Side chains at the interface of a nanobody and a DksA/TraR zinc finger protein

The starting design is a 121-residue nanobody (VHH) modelled against a largely helical surface of its target, a zinc finger DksA/TraR C4-type domain-containing protein from the Patescibacteria group. All structures and outcomes here are computed, and none is confirmed by experiment.

Target sequence: MLDKQKIKDKLEKERDMLLEELRDMGKLNSETGEWEATPEELDFPQSDQNDMADRFEDFEAKSSMLKTLEPRLQNILKALKSINKESFGRCEVCKKDIELARMDANPAARTCKKHLEN

Starting design: EVQLVESGGGLVQPGGSLRLSCAASGFYFQYYDMYWVRQAPGKGLEWVSEIEFMSDDTKYPDSVKGRFTISRDNAKNTLYLQMNSLRPEDTAVYYCAKIEPGSGWEQADYRGQGTLVTVSS

In silico complex, binder last:
């Protein structure tokens, strides 16, 4: 039987960790609703050409990571919103209970191991 | 810190209209369902509208359906309630609320100080 409070706690921890990671890489543009990467801040005097190339590579890495993290955040928030529904913890495809080990490892799982792809 | 500041209340005649606003700060507004609730004098809290994050789907109880419209502007971190065809029974202090997922609206974790709406002839 699912311990919904334990799962809720895990989801909240992951939400908070994802928000911290997103905040470290960028800022939420409230006008567009999208996270935008921020350039690395320079703490030391550096040569102009090498500094610009490093900053561009850092910006591109952050931008790529934001595109990976944003969908995960939304899945976490959807799981939290649905946690009190009777269907929570059931596979969307076969309607059977999602494996307890799978829910422990991924509390936002919506499918069992047999139906991992939507 | 989470802050919700309601405004736009006032005295109106029956059949009149008001638009309430709620300025939100201290959290990532676009990631939360938002609610309007009200408390009439001597009564408990009553849910009057909900708008979901992502989908912006809206929900209303029968008492206000067709007369009230909830909306949000994520760019301005602002929630709105357009109230039309107001009735004396709509008289209440209106609050916007941010409710943690998995909690009920009766256990609102965050709400503002409210704005008074008085509907009187």
């Amino acid at each position: 039987m699912l311990d919904k409070q334990k799962i809720k706690d895990k989801l909240e921890k992951e939400r908070d960790m994802l928000l911290e990671e997103l905040r470290d890489m960028g800022k939420l543009n409230s006008e567009t609703g999208e996270w935008e990467a921020t350039p690395e801040e320079l703490d030391f005097p550096q040569s102009d050409q090498n500094d610009m190339a490093d900053r561009f590579e850092d910006f591109e890495a952050k931008s790529s990571m934001l595109k990976t993290l944003e969908p995960r955040l939304q899945n976490i928030l959807k799981a939290l919103k649905s946690i009190n529904k009777e269907s929570f913890g059931r596979c969307e495809v076969c309607k059977k209970d999602i494996e307890l080990a799978r829910m422990d490892a991924n509390p936002a799982a919506r499918t069992c191991k047999k139906h991992l792809e939507n | 810190e989470v802050q919700l500041v309601e405004s736009g209340g006032g005295l109106v005649q029956p059949g009149g209209s008001l638009r309430l606003s709620c300025a939100a700060s201290g959290f990532y507004f676009q990631y939360y369902d938002m609610y309007w609730v009200r408390q009439a004098p001597g009564k408990g809290l009553e849910w009057v509208s909900e708008i979901e994050f992502m989908s912006d789907d809206t929900k209303y109880p029968d008492s206000v359906k067709g007369r009230f419209t909830i909306s949000r502007d994520n760019a301005k971190n602002t929630l709105y309630l357009q109230m039309n065809s107001l009735r004396p029974e709509d008289t209440a202090v209106y609050y916007c609320a941010k409710i943690e997922p998995g909690s009920g609206w009766e256990q609102a974790d965050y709400r503002g100080q409210g704005t008074l709406v008085t509907v009187s002839s």

Numbering is sequential along each chain and follows no antibody scheme. In the binder's first recognition loop, CDR1, Tyr28 rests on target Leu19, Leu28 and Trp35. Binder Gln30 touches target Leu28 and hydrogen bonds to the Gly33 backbone, while binder Tyr31 lies against target Leu19, Leu73 and Leu77 and hydrogen bonds to Trp35.

In CDR2, Glu52 forms a salt bridge with target Lys81, Phe53 covers target Leu77 and Lys81, and Met54 meets target Lys78. In CDR3, Glu100 pairs with target Arg15 but sits near the like charge of target Glu12. Binder Pro101 touches target Leu80, and the backbone of binder Gly102 hydrogen bonds to target Asn84. Framework Ala75 reaches target Ser30 and Glu31.

Each trial makes substitutions in the best binder so far, called the baseline, and is judged against it.

1. Predicted binding verdict, p.Tyr28Leu in the binder: worsened. The tyrosine ring lies across target Leu19, Leu28 and Trp35, whereas the leucine variant cannot be placed reliably on the target. Hydrophobic character alone seems insufficient at this position, and the starting design remains the baseline.

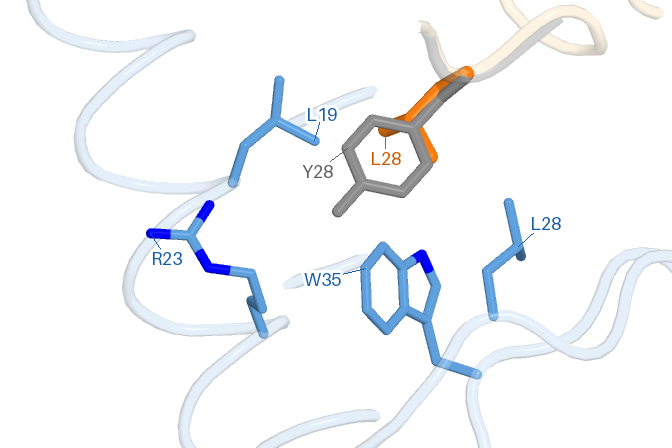
Binder p.Tyr28Leu laid onto the baseline pose, with the old side chain gray, the new one orange, and target Leu19, Arg23, Leu28 and Trp35 blue. Here and below, any dashes link polar atoms that lie close in one sampled model; only those that persist from model to model count as bonds in the text.

2. From what the model says, p.Tyr32Lys likely has little effect on binding. Tyr32 only grazes target Arg15 and the lysine finds no lasting partner, so there is probably little to lose. Elsewhere, binder Tyr28 reaches target Arg23, binder Tyr31 hydrogen bonds to target Glu70, and binder Glu100 is no longer close to target Glu12. These shifts bring no net advantage, and the substitution is not kept.

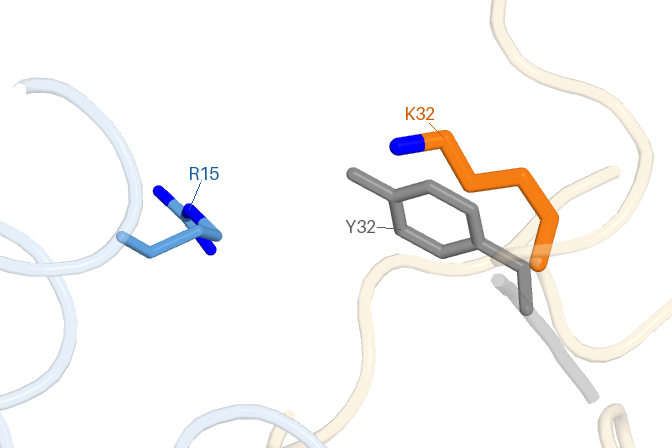
Binder p.Tyr32Lys beside target Arg15.

3. For binding to the target, p.Tyr28Gly is predicted to be very harmful. Glycine leaves no side chain to cover target Leu19, Leu28 and Trp35, and no dependable pose emerges. Lost packing and a more flexible loop are both plausible causes.

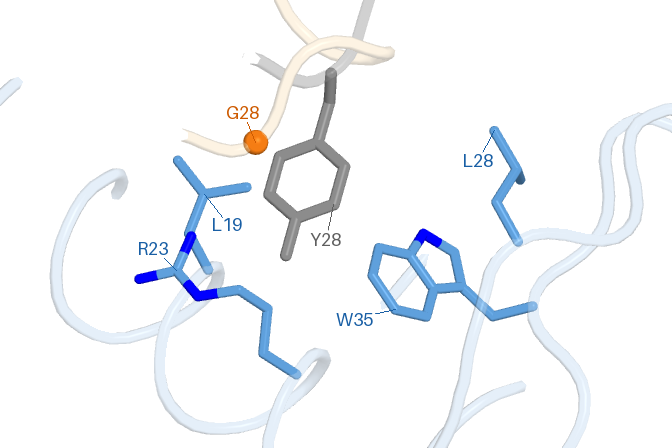
Binder p.Tyr28Gly with target Leu19, Arg23, Leu28 and Trp35.

4. Computed binding verdict, p.Tyr28Trp with p.Gly102Glu: greatly worsened. One substitution enlarges the ring beside target Trp35, and the other adds a charged side chain where the binder backbone meets target Asn84. Either might crowd the interface, but the variant's placement is uncertain and their effects cannot be separated.

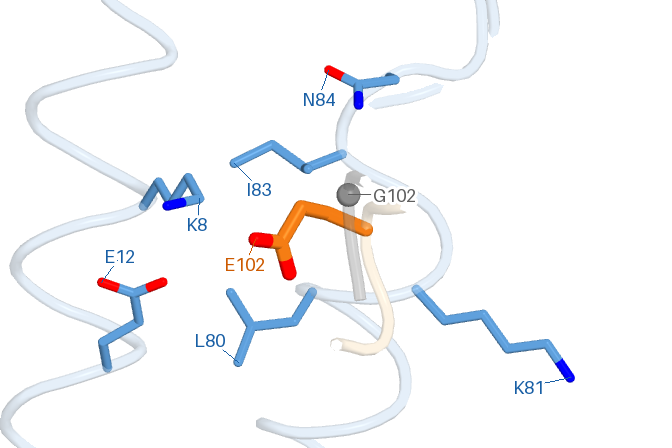
Binder p.Gly102Glu among target Lys8, Glu12, Leu80, Lys81, Ile83 and Asn84.

5. The model suggests that p.Tyr31Met sharply diminishes binding. Tyr31 combines packing on target Leu19, Leu73 and Leu77 with a hydrogen bond to Trp35. Flexible methionine may fit this patch poorly, though there is no trustworthy pose to show how.

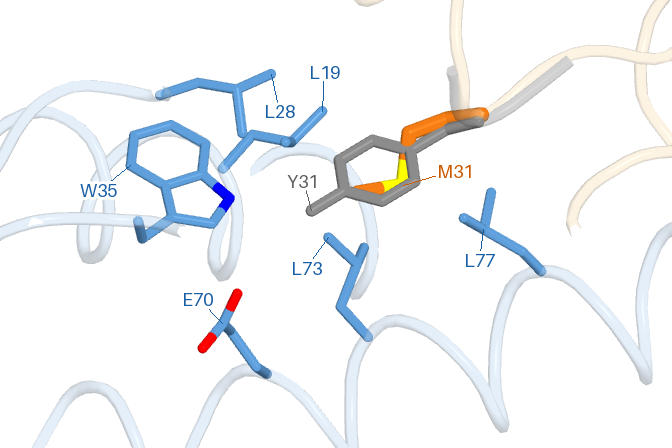
Binder p.Tyr31Met laid onto the baseline pose, near target Leu19, Trp35, Leu73 and Leu77.

6. For binding to the target, p.Tyr31Phe with p.Ser103Thr is expected to be very damaging. Phenylalanine keeps the ring but lacks the hydroxyl that can bond to target Trp35, while threonine adds a branch where serine scarcely reaches target Asn84. The complex becomes uncertain, and with both changed we cannot single out the hydroxyl.

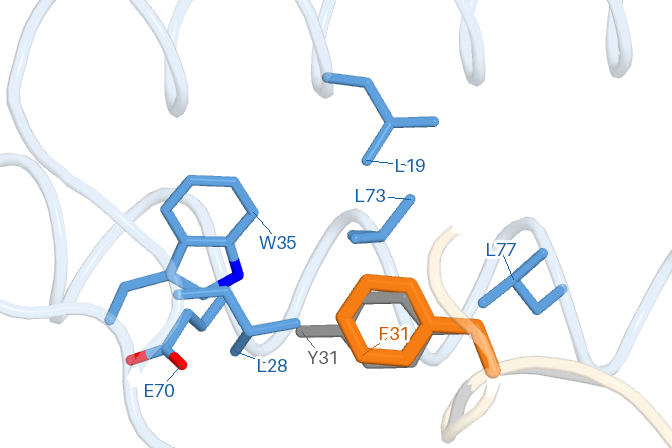
Binder p.Tyr31Phe laid onto the baseline pose, near target Leu19, Trp35, Leu73 and Leu77.

7. Predicted binding verdict, p.Tyr31Ser with p.Glu100Met: much worse. Serine is too small to span the target leucines as tyrosine does, and methionine cannot form a salt bridge with target Arg15. Either loss could matter, but the model settles on no clear arrangement.

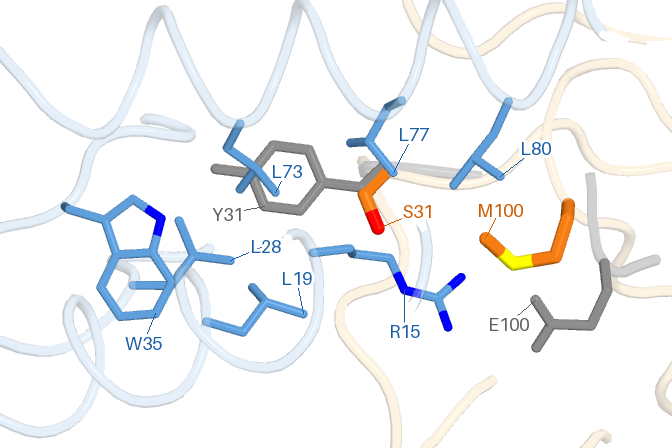
Binder p.Tyr31Ser and p.Glu100Met laid onto the baseline pose, with target Arg15, Leu19, Trp35, Leu73 and Leu77.

8. According to the model, p.Met54Phe likely leaves binding about the same. The ring keeps methionine's contact with target Lys78 and extends to Gln74, and binder Tyr31 gains a hydrogen bond to target Glu70. Added contacts do not necessarily make a better design, and Met54 stays.

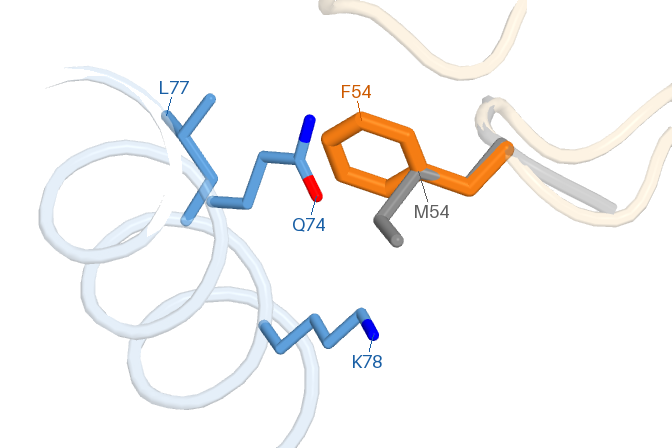
Binder p.Met54Phe beside target Gln74, Leu77 and Lys78.

9. For binding to the target, p.Tyr28Glu with p.Gln30Ile is predicted to be beneficial. Glu28 still lies against target Leu19, Leu28 and Trp35, presumably through its methylene groups, and adds a salt bridge to Arg23. Ile30 gives up the hydrogen bond to target Gly33 but offers target Leu28 a nonpolar neighbour, and framework Asn77 gains a hydrogen bond to target Ser30. Both substitutions make chemical sense, although neither is isolated here. They are carried forward together as the new baseline.

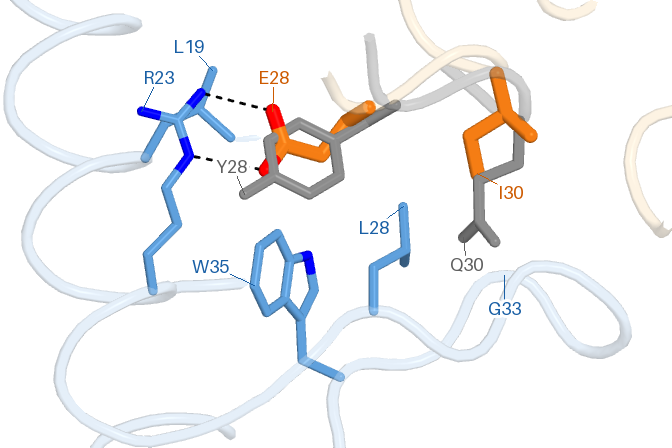
Binder p.Tyr28Glu and p.Gln30Ile with target Leu19, Arg23, Leu28, Gly33 and Trp35.

10. Modelled binding verdict, p.Tyr32Asp with p.Glu100Gly: greatly worsened. In this baseline, Tyr32 brushes target Arg15 and Leu19, and Glu100 pairs with that same arginine. The variant removes both the ring and that pairing and puts another negative charge in CDR1. Without a reliable pose, the cause stays open.

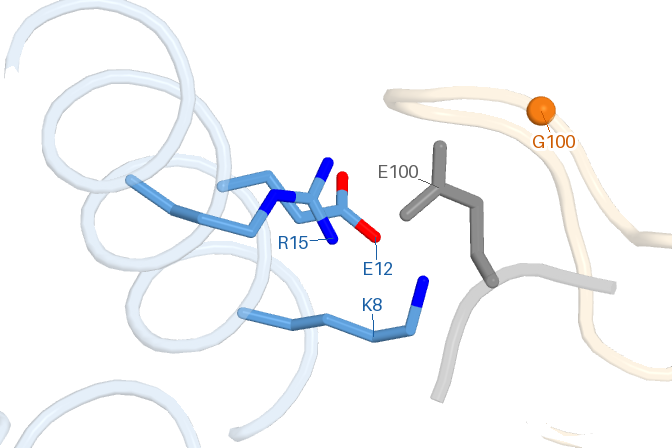
Binder p.Glu100Gly laid onto the baseline pose, near target Lys8, Glu12 and Arg15.

11. From what the model says, p.Glu28Tyr with p.Glu100Asp likely diminishes binding a great deal. The restored tyrosine covers the hydrophobic patch and touches target Arg23 but cannot pair with its charge, while the shorter aspartate hardly reaches target Arg15. Binder Met54 also loses target Lys81, and binder Asn77 loses target Ser30. Giving up both salt bridges together may contribute to the decline.

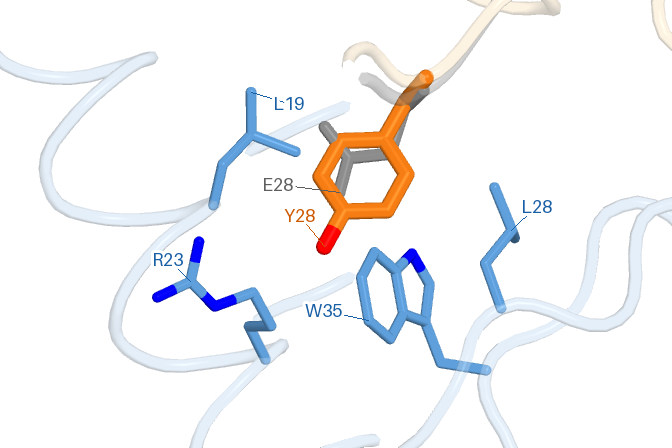
Binder p.Glu28Tyr with target Leu19, Arg23, Leu28 and Trp35.

12. For binding to the target, p.Tyr31Arg is computed to be very harmful. Tyr31 now sits among target Leu19, Leu28, Leu73 and Leu77, and the arginine variant has no convincing placement. Burying a charge among leucines is probably costly.

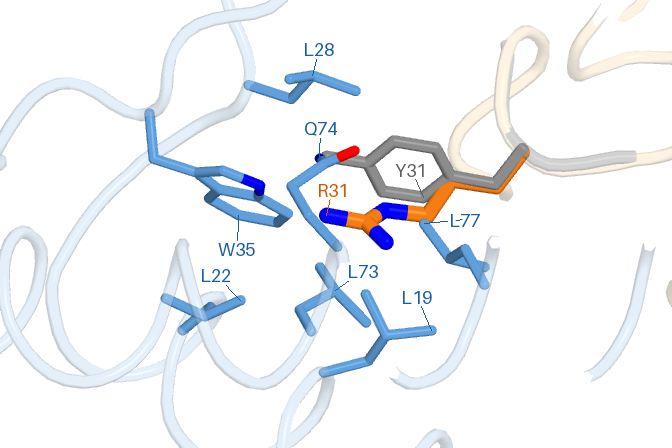
Binder p.Tyr31Arg laid onto the baseline pose, among target Leu19, Leu28, Trp35, Leu73 and Leu77.

13. Predicted binding verdict, p.Ser103Tyr: worsened. The baseline serine hydrogen bonds to target Lys8, whereas tyrosine leans against it. The binder's Gly102 backbone picks up a bond to that lysine, and binder Asp33 and Glu52 gain contacts with target Lys81. However, binder Glu28, Tyr31 and Met54 lose their packing against target Leu19, Leu28 and Lys81, respectively. The larger ring may shift the binder at the expense of packing elsewhere.

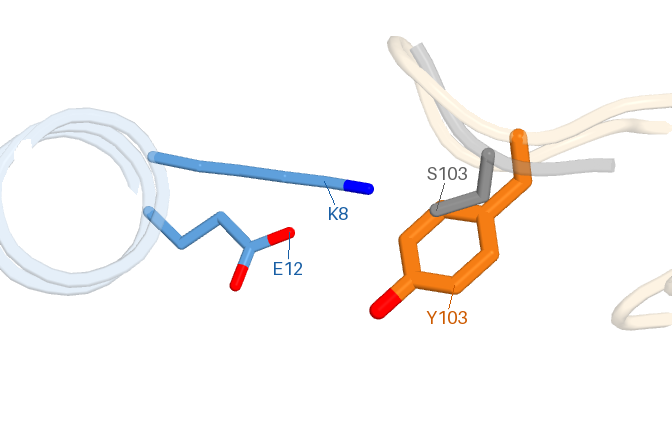
Binder p.Ser103Tyr beside target Lys8 and Glu12.

14. The model indicates that p.Tyr31Leu with p.Glu100Gly likely makes little difference to binding. Leucine keeps contact with target Leu19, Leu28 and Leu77 but loses Leu73 and the bond to Trp35. Glycine removes both the attraction to target Arg15 and the repulsion from Glu12, which may partly cancel. Among other gains and losses, binder Tyr32 now bonds to target Asp16 and rests on Leu19. The contacts do not fully explain why this pair is tolerated when other changes at these positions fare so poorly. The baseline is unchanged.

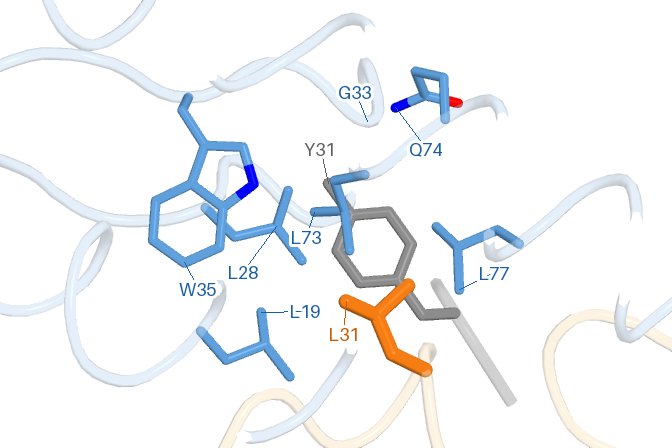
Binder p.Tyr31Leu among target Leu19, Leu28, Trp35, Leu73 and Leu77.

15. For binding to the target, p.Glu28Ala with p.Ser103Gly is predicted to be highly detrimental. Alanine offers less packing surface and no charge for target Arg23, and glycine has no hydroxyl for target Lys8. The pose is unresolved, and either substitution could be responsible.

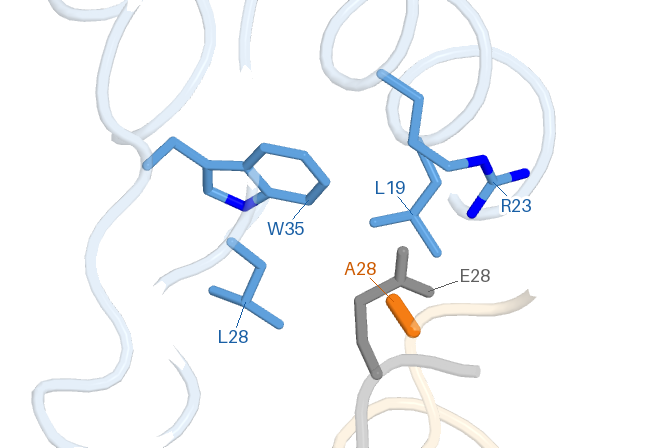
Binder p.Glu28Ala with target Leu19, Arg23, Leu28 and Trp35.

16. Computed binding verdict, p.Tyr31Met in the current baseline: much worse. As in trial 5, replacing the ring that sits between the target leucines and Trp35 leaves no credible pose. Seeing this in both backgrounds strengthens the inference that methionine suits the site poorly.

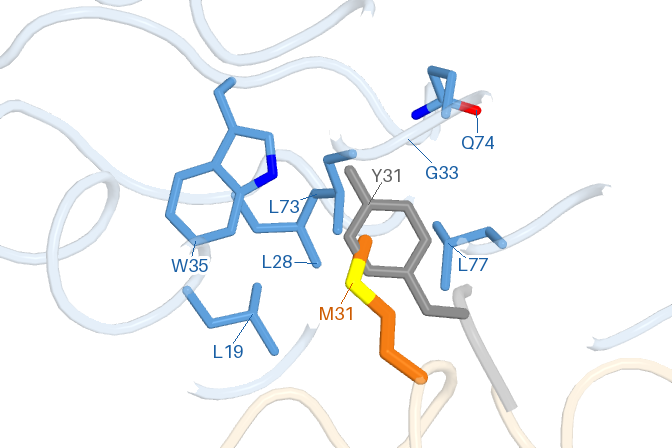
Binder p.Tyr31Met among target Leu19, Leu28, Trp35, Leu73 and Leu77.

17. From what the model says, p.Ser55Gln likely has no appreciable effect on binding. Serine hydrogen bonds to target Lys81, and glutamine lies against that lysine instead. The exchange appears roughly even and is not kept.

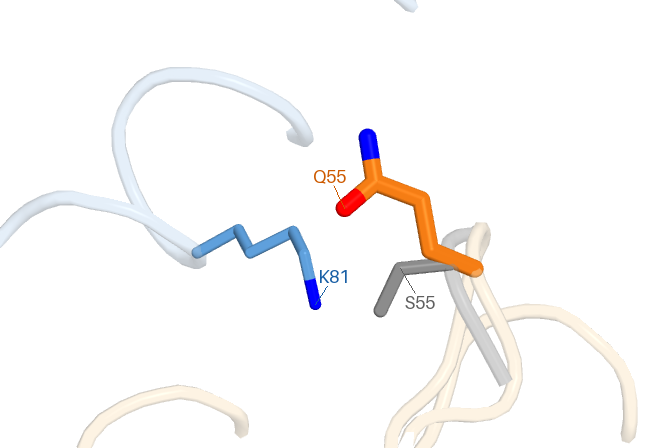
Binder p.Ser55Gln beside target Lys81.

18. For binding to the target, p.Ser55Asp is predicted to be beneficial. The hydrogen bond to target Lys81 becomes a salt bridge, alongside the one from binder Glu52. Since neutral glutamine brings no gain, the negative charge is the likely reason. This substitution is kept.

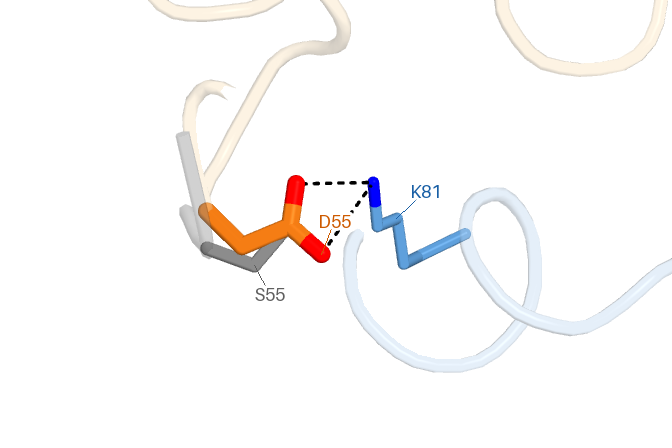
Binder p.Ser55Asp beside target Lys81.

The best design overall carries p.Tyr28Glu, p.Gln30Ile and p.Ser55Asp. It ranks far above the start in the predictions, and its interface is modelled with moderate confidence.

Final design: EVQLVESGGGLVQPGGSLRLSCAASGFEFIYYDMYWVRQAPGKGLEWVSEIEFMDDDTKYPDSVKGRFTISRDNAKNTLYLQMNSLRPEDTAVYYCAKIEPGSGWEQADYRGQGTLVTVSS

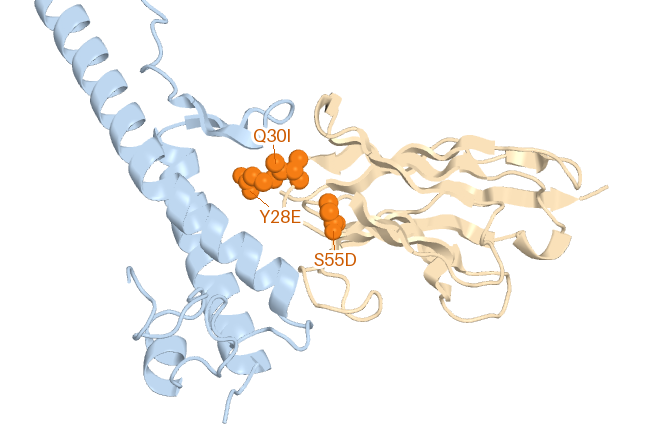
The whole final complex, with the target pale blue, the binder pale orange, and side chains that differ from the start as orange spheres.

Against this target, the predictions favor hydrophobic packing bordered by acidic side chains that meet the target's basic residues. In CDR1, they favor glutamate at 28, which both packs and reaches target Arg23, together with isoleucine at 30 against target Leu28. Tyrosine is the best supported choice at binder position 31, with leucine tolerated when accompanied by glycine at 100. In CDR2, Phe53 and Met54 cover the target helix around Leu77, phenylalanine serves about as well at 54, and the acids at 52 and 55 pair with target Lys81. In CDR3, the favored design keeps Glu100 for target Arg15, although that pairing is not always required, and a small, polar serine at 103 for target Lys8.

The predictions argue against leucine or glycine at binder position 28, methionine or arginine at 31, and a bulky tyrosine at 103. The other unfavorable substitutions appear only in pairs, so it is those combinations that should be avoided.